The target is the putative restriction endonuclease domain-containing protein from Fimbriimonas ginsengisoli.

Target sequence, possibly a single domain: MAGASRNQLELQSALATEIGAALKGRPCRLLGQDTKVWIDKTNVYFYPDATIACPPNFVDDANGVIDNPTVIFEVLSTGTATFDRSAKFADYRSLSSLRDYVLIDSERRVVEVFSLEDGEWLVRSYESGSMRIPSVNVDVDLDELYRHVVLK

Starting nanobody, numbered sequentially along the chain: QVQLVESGGGLVQAGGSLRLSCAASGFTSSIDKMWWYRQAPGKEREWVAAIKVKTGKTWYADSVKGRFTISRDNAKNTVYLQMNSLKPEDTAVYYCNVTTEYSPYDLDGYWGQGTQVTVSA

In silico complex, binder last:
């Protein structure tokens, strides 16, 4: 597995900072990139860059495995973007807990939020201002998210 | 019409125990989870415990693990919070919350009016 780029590391750190504060006092927990998500229907494990669960159901405490993500975050690189938008998202959608799937571009200031609304997945794209994650009622300021990211 | 009625609050000395109840009525959708929250004076409301109705699985905030127990009477749509080893920091208004299968997350739920718990030193 290739290591994360500087931008990916900075984005992952910024997510933890911005979202962690917003979740204080709530049952929702932000879990970092070592978290494993088990897809029971396919018996597959995914490793999101971050996830929120409300509250997380650890099916394997020792190995950090949950089965009930509400929000999945993926920090995109050039090599992974198509898979994250297609096959990976299709497997995540099989989890009845999932409400939002957030794709954060590490090479451009672009965030896409796929949200489950009335049985359908709708996408909103953000290049400025704040992105909204409806299922957890959290807004994330893109200036703060990209503060230490170096874009060309 | 949906109603949530909390009871069982009161004044207790540190180290003591209380048992809160919340009776839920008027729900037309299947209940997903029943929750307890609390709000101390001048602070934001914070989550305390949850129980998943179908499975009986429970979750607790770190501040109450080992001291509080959430349970449910399946026949009556009533949730309980057994609070042991109470501390002055547990002083708050305690709120019941119920979420349904169509609105299963804490921000979507129905709220009761609360019951006061006061723990003296």
């Amino acid at each position: 597995m290739a290591g994360a780029s500087r931008n990916q590391l900075e984005l992952q750190s910024a997510l933890a900072t911005e979202i962690g504060a917003a979740l204080k006092g709530r049952p929702c927990r932000l879990l970092g990139q070592d978290t494993k998500v088990w897809i029971d229907k396919t018996n597959v494990y995914f490793y999101p860059d971050a996830t929120i669960a409300c509250p997380p159901n650890f099916v394997d405490d020792a190995n950090g495995v949950i089965d009930n993500p509400t929000v999945i975050f993926e920090v995109l690189s050039t090599g992974t973007a198509t898979f994250d938008r297609s096959a990976k998202f299709a497997d995540y959608r099989s989890l009845s807990s999932l409400r939002d799937y957030v794709l954060i571009d590490s090479e451009r200031r672009v965030v896409e939020v796929f949200s489950l609304e009335d049985g359908e997945w709708l996408v909103r794209s953000y290049e400025s201002g704040s992105m909204r994650i409806p299922s957890v009622n959290v807004d994330v300021d893109l200036d703060e998210l990209y503060r230490h990211v170096v874009l060309k | 019409q949906v109603q949530l009625v909390e009871s069982g609050g009161g004044l207790v000395q540190a180290g003591g125990s209380l048992r809160l109840s919340c009776a839920a009525s008027g729900f037309t959708s299947s209940i997903d989870k029943m929750w307890w929250y609390r709000q101390a004076p001048g602070k934001e409301r914070e989550w305390v415990a949850a129980i998943k109705v179908k499975t009986g699985k429970t979750w607790y905030a770190d501040s109450v693990k080992g001291r509080f127990t959430i349970s449910r009477d399946n026949a009556k749509n009533t949730v309980y919070l057994q609070m042991n080893s109470l501390k002055p920091e547990d002083t708050a208004v305690y709120y019941c919350n119920v979420t349904t299968e169509y609105s299963p997350y804490d921000l979507d739920g129905y709220w009761g009016q609360g019951t006061q718990v006061t723990v003296s030193a």

All structures and binding effects described here are computed, not measured.

The first mutant is K33->G/K57->D/W59->I. Binder K33 and K57 only graze target C54 and N57, respectively, while W59 in CDR2 rests on target P55 and hydrogen-bonds to the P56 backbone. In this variant, the binder's predicted hold on the target is far weaker than in the starting design. No reliable pose emerges. Losing the ring and hydrogen-bond donor of W59 is a plausible cause, though the changes are not separated.

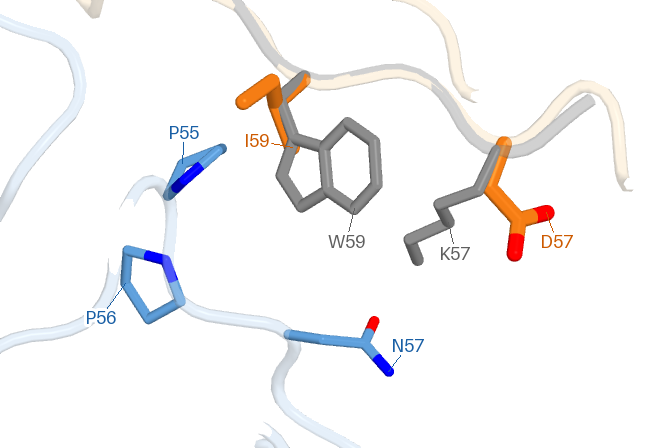
W59->I and K57->D are overlaid on the earlier pose near target P55, P56 and N57, with old side chains gray, new ones orange and target residues blue. Dashes in these pictures mark polar contacts in a single prediction; the text counts only contacts that most of the models share.

L107->F replaces a CDR3 leucine that lies against target V136 and N137. Probably, this leaves the nanobody binding much less tightly, according to the prediction. The mutant cannot be placed with confidence. Both side chains are hydrophobic, so the larger, flatter ring may simply fit poorly.

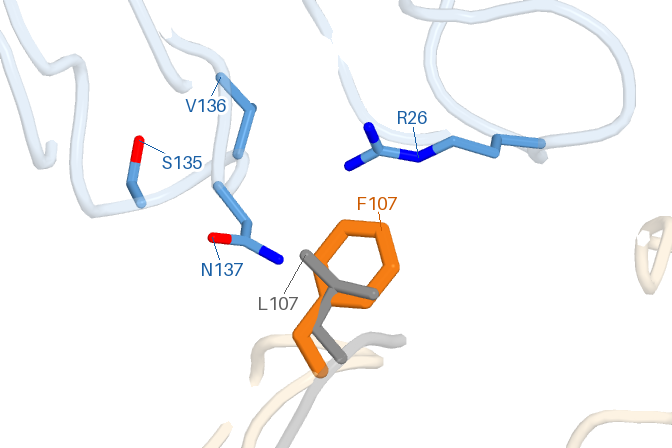
L107->F is shown with target R26, S135, V136 and N137.

P104->L/Y105->F/L107->V alters CDR3, where P104 brushes target R99, Y105 leans on that arginine, and L107 meets target V136 and N137. The effect on this binder is a sharp fall in predicted affinity. Its new contacts are uncertain. Valine may be too short to stand in for leucine, but either accompanying change could contribute.

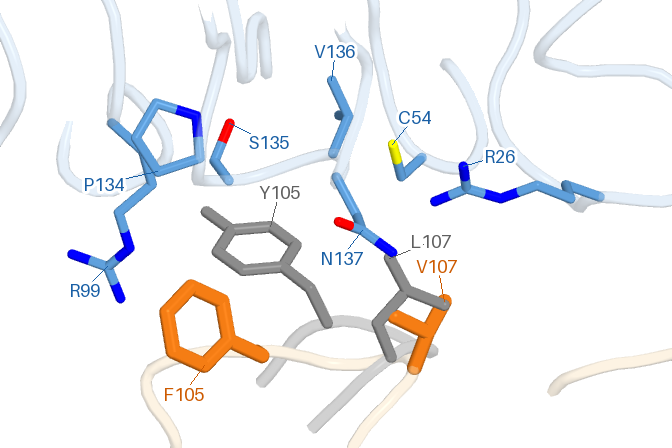
Y105->F and L107->V are overlaid on the earlier pose, with target residues including R99, V136 and N137.

T99->S/Y105->F/D108->G removes the hydroxyl from the tyrosine beside target R99 and changes two CDR3 residues that lack steady contacts. The modelled complex is likely far looser than with the baseline, still the starting design. No dependable binding geometry results. Glycine may make the loop too flexible, or the hydroxyl may matter.

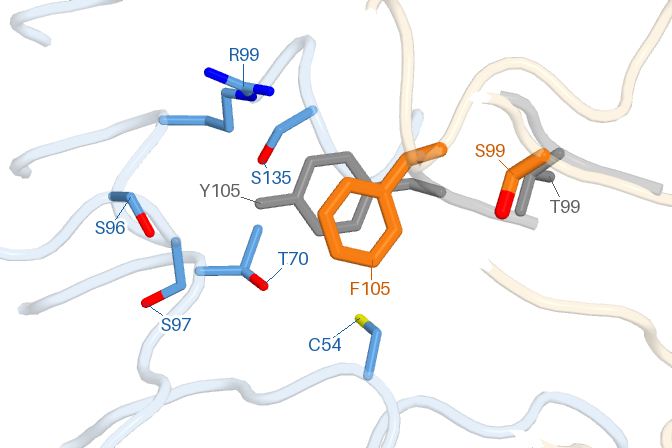
Y105->F and T99->S are overlaid on the earlier pose, with target residues including S96, S97 and R99.

T99->S/T100->D/Y105->A also lies in CDR3, and of the old residues only Y105 has a steady partner, target R99. This variant is predicted to bind the target better, and it becomes the baseline. None of the new residues keeps a target contact, so their contacts do not explain the gain. The loop may settle differently, since binder Y102 now lies against target R99 and binder P104 against target C28. No single change can take the credit.

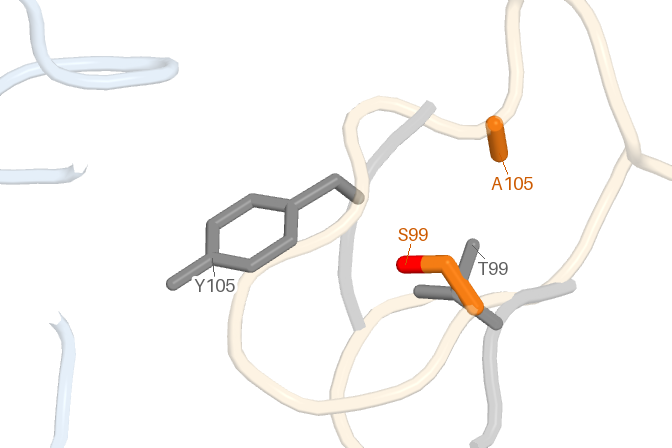
Y105->A and T99->S are shown with the old binder overlaid on the new pose and no target residue close enough to draw.

D100->T/Y102->N/S103->Y replaces the ring now beside target R99, along with two CDR3 neighbors that have no stable contacts. In this variant, the binder's computed hold on the target is much weaker. No convincing pose is found. Small, polar asparagine may be a poor surface for the arginine, although the other changes could also be costly.

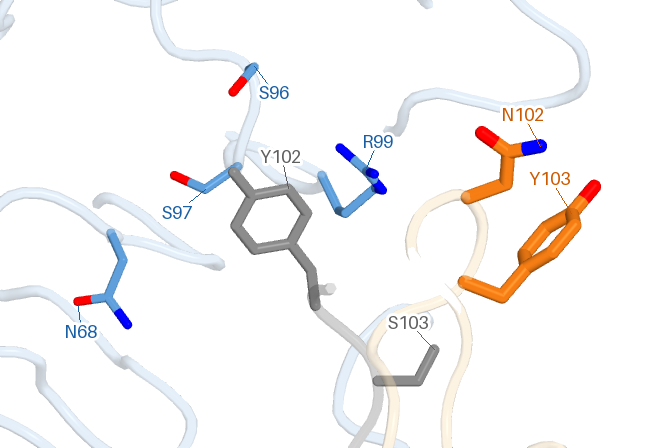
Y102->N and S103->Y are overlaid on the earlier pose near target N68, S96, S97 and R99.

L107->Q puts an amide in place of the leucine, which in this baseline touches target N137. The change probably leaves the binder attached far less tightly in the modelled complex. Q107 lies against target R26 instead. That contact apparently cannot replace what a compact, nonpolar side chain provides.

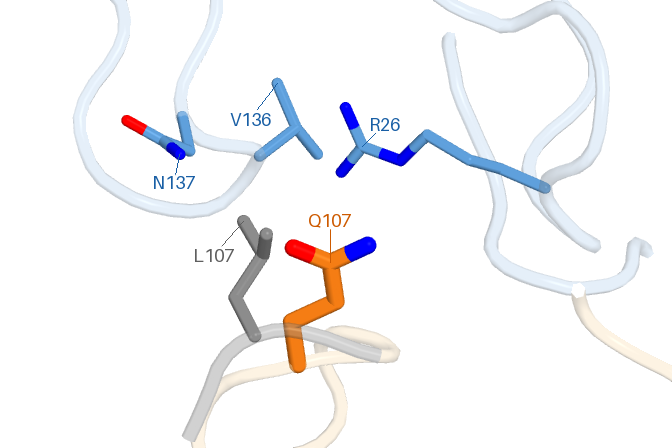
L107->Q is shown with target R26, V136 and N137.

In S99->T/Y102->E/D106->P, the old binder S99 has no steady partner, Y102 rests on target R99, and D106 forms a salt bridge with target R26. What these changes do is lower predicted affinity steeply. The mutant's position on the target is unresolved. Proline cannot keep the salt bridge and restricts the backbone, which could compound the loss of the Y102 ring.

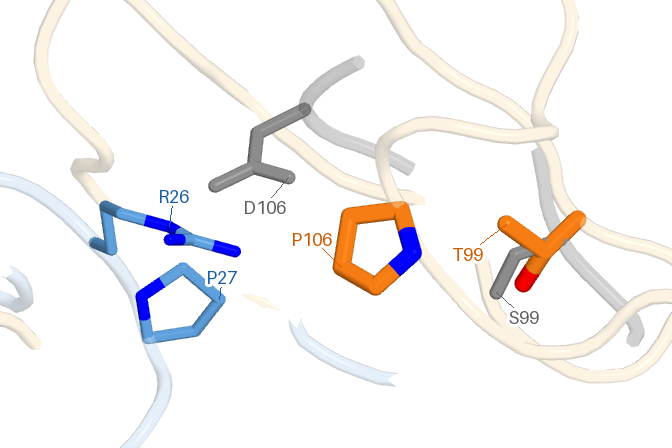
D106->P and S99->T are overlaid on the earlier pose near target R26 and P27.

Y102->L alone exchanges the ring against target R99 for an aliphatic side chain. The computed complex is likely about as tight as with the baseline, which is retained. L102 only skims the arginine, suggesting that close aromatic packing here is dispensable.

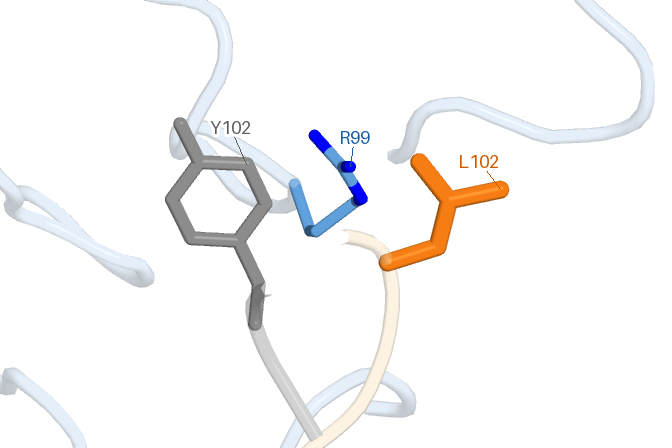
Y102->L is shown near target R99, with the old binder overlaid on the new pose.

W59->R/Y102->H/L107->Y spans two loops. Binder W59 contacts target P55, N57 and the P56 backbone, while Y102 meets target R99 and L107 meets target N137. This variant is predicted to bind far worse. It yields no trustworthy pose. Arginine may cover the proline poorly, and tyrosine at 107 recalls the unfavorable phenylalanine there.

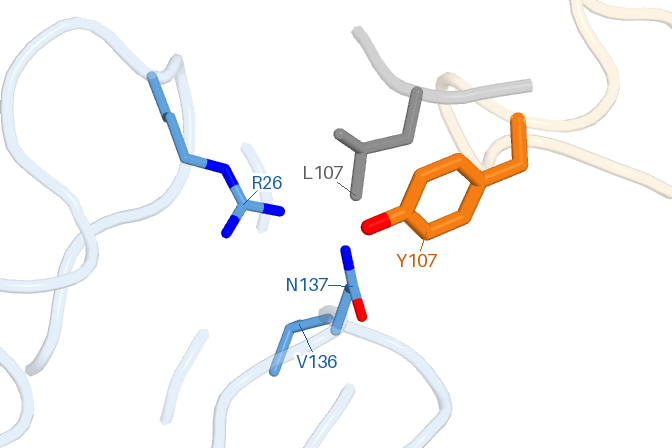
L107->Y is overlaid on the earlier pose near target R26, V136 and N137.

W35->N changes a CDR1 tryptophan that touches both target P27 and P55. In the W35->N variant, the expected hold on the target is far weaker. The binder has no well-defined placement. The broad indole probably bridges prolines from two target loops, which a small amide cannot do.

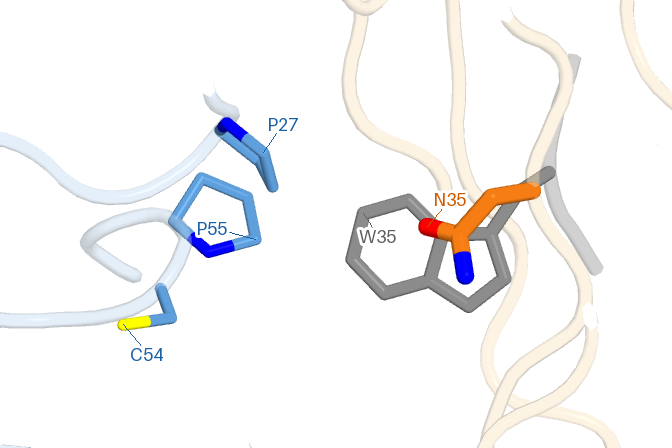
W35->N is shown with target P27, C54 and P55.

Y102->W/P104->E/D106->R replaces the CDR3 residues touching target R99, C28 and R26, respectively. By prediction, this probably leaves the nanobody binding much less tightly. W102 lies against target T70, S97, R99 and S135, with a backbone hydrogen bond to T70. E104 contacts target R26, P27 and C28 and takes over the R26 salt bridge, while R106 finds no steady partner. Elsewhere, framework E46 loses its contact with target G25, framework W47 loses its backbone hydrogen bond to that glycine, and binder L107 leaves target N137. The new contacts seem to come at the expense of more valuable ones, perhaps aided by repulsion between binder R106 and target R26.

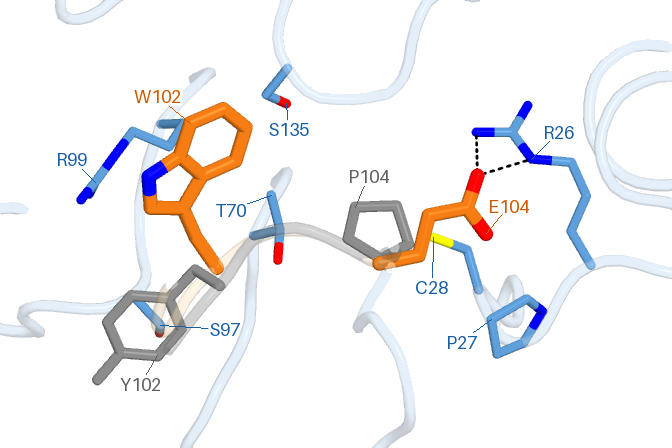
Y102->W and P104->E are shown with target R26, P27, C28, T70, S97, R99 and S135.

S103->Y enlarges a CDR3 serine that has no lasting target contact. Its effect on this binder is to lower computed affinity. Y103 makes only glancing contact with target R99, so the ring may disturb the loop while adding little packing.

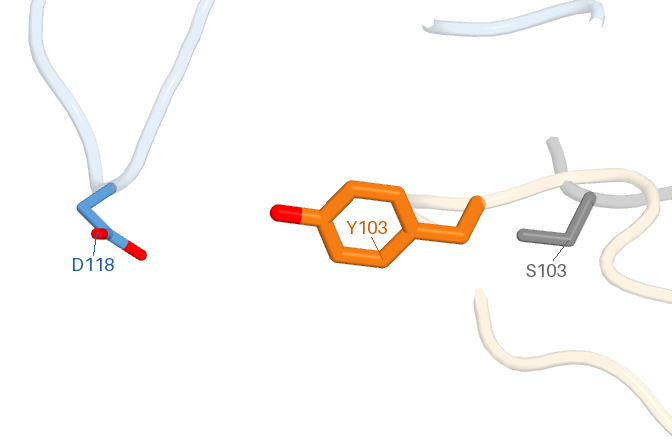
S103->Y is shown with target D118.

P104->L changes the CDR3 proline that sits against target C28. The modelled complex is likely tighter than with the baseline, and the change is carried forward. L104 now rests on target C54, whose nonpolar side chain plausibly suits the longer reach of leucine. The failure of P104->L/Y105->F/L107->V may therefore reflect its other changes or the earlier loop sequence.

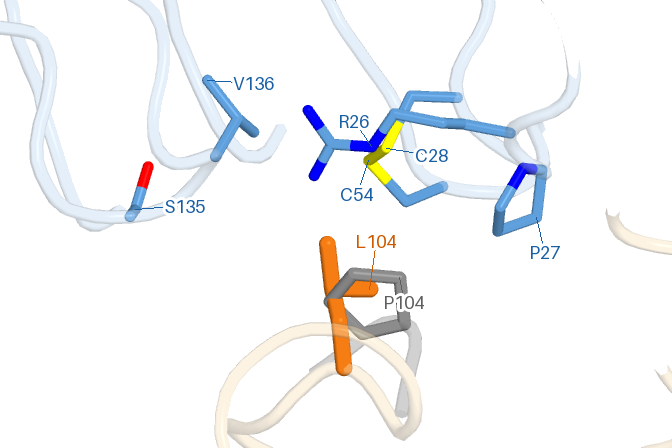
P104->L is shown with target residues including P27, C28 and C54.

Y102->P removes a tyrosine that, in the new baseline, lies against target S96 and R99. The variant is expected to bind the target far worse. P102 has no steady contact, binder E101 loses its hydrogen bond to target S96, and binder L104 leaves target C54. Binder S103 gains packing and a backbone hydrogen bond with target R99, and binder D106 reaches target P27, but these do not compensate. Because leucine is tolerated at 102 in the previous baseline, proline probably acts by distorting the loop.

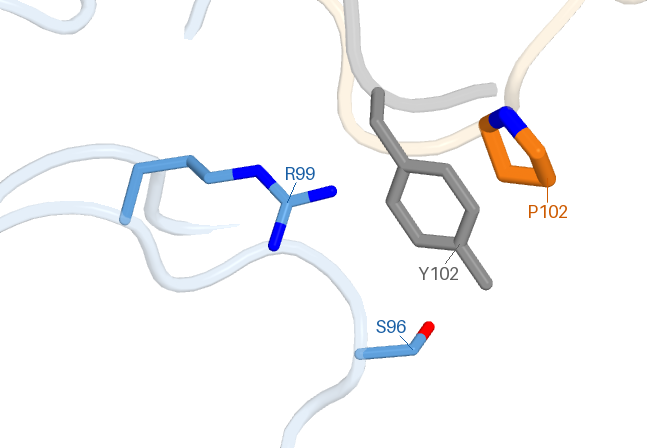
Y102->P is shown with target S96 and R99.

L107->S shortens a leucine that now only brushes target R26, S135 and N137. In this variant, the binder's predicted hold on the target is weaker. S107 keeps no stable contact. Even a lightly touching leucine seems useful, perhaps by covering nonpolar surface or supporting the shape of CDR3.

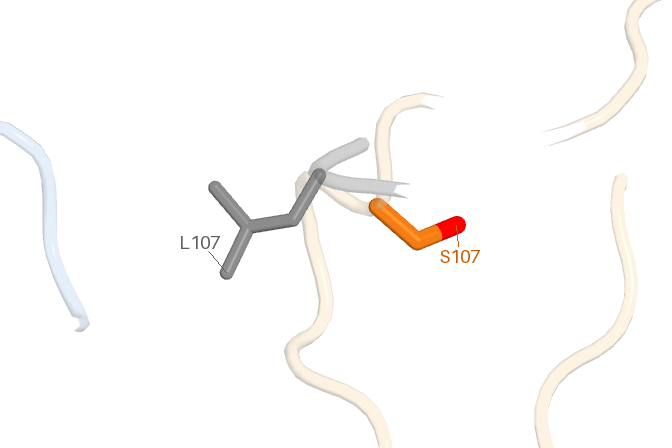
L107->S is shown with the old binder overlaid on the new pose and no target residue within drawing distance.

The best design overall carries T99->S/T100->D/P104->L/Y105->A. It is predicted to bind far better than the starting nanobody, with moderate confidence in the modelled interface.

Final sequence: QVQLVESGGGLVQAGGSLRLSCAASGFTSSIDKMWWYRQAPGKEREWVAAIKVKTGKTWYADSVKGRFTISRDNAKNTVYLQMNSLKPEDTAVYYCNVSDEYSLADLDGYWGQGTQVTVSA

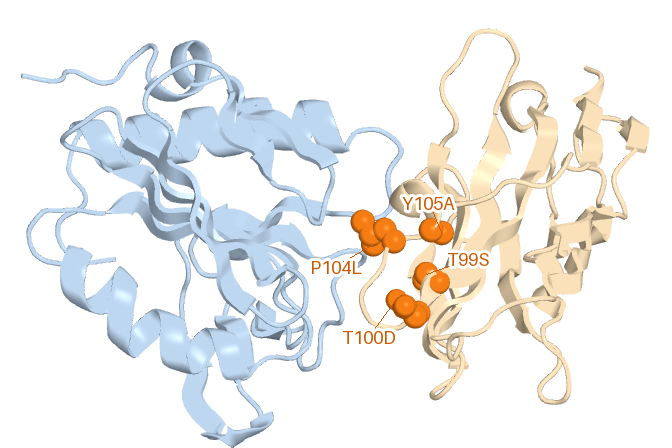
The final complex is shown with the target pale blue, the binder pale orange and the side chains that differ from the start as orange spheres.

The predictions favor a binder that covers the target's loop prolines with broad aromatic side chains: W35 on target P27 and P55, W47 on target R26 and P27, and W59 on target P55 and N57. Of these, only W35 is tested alone. Binder E46 rests on target G25, and hydrogen bonds join binder W47 to the target G25 backbone, W59 to the target P56 backbone, K57 to target N57, and E101 to target S96.

In CDR3, they favor leucine at 104 against target C54, leucine at 107, and tyrosine at 102 beside target R99, with leucine tolerated there. An acidic D106 opposite target R26 appears worth keeping, though it is changed only in combination, and S99, D100 and A105 in the binder are supported as a group. The predictions argue against asparagine at binder position 35, proline at 102, tyrosine at 103, aromatic or polar replacements at 107, and new CDR3 contacts gained at the cost of the framework's contact with target G25.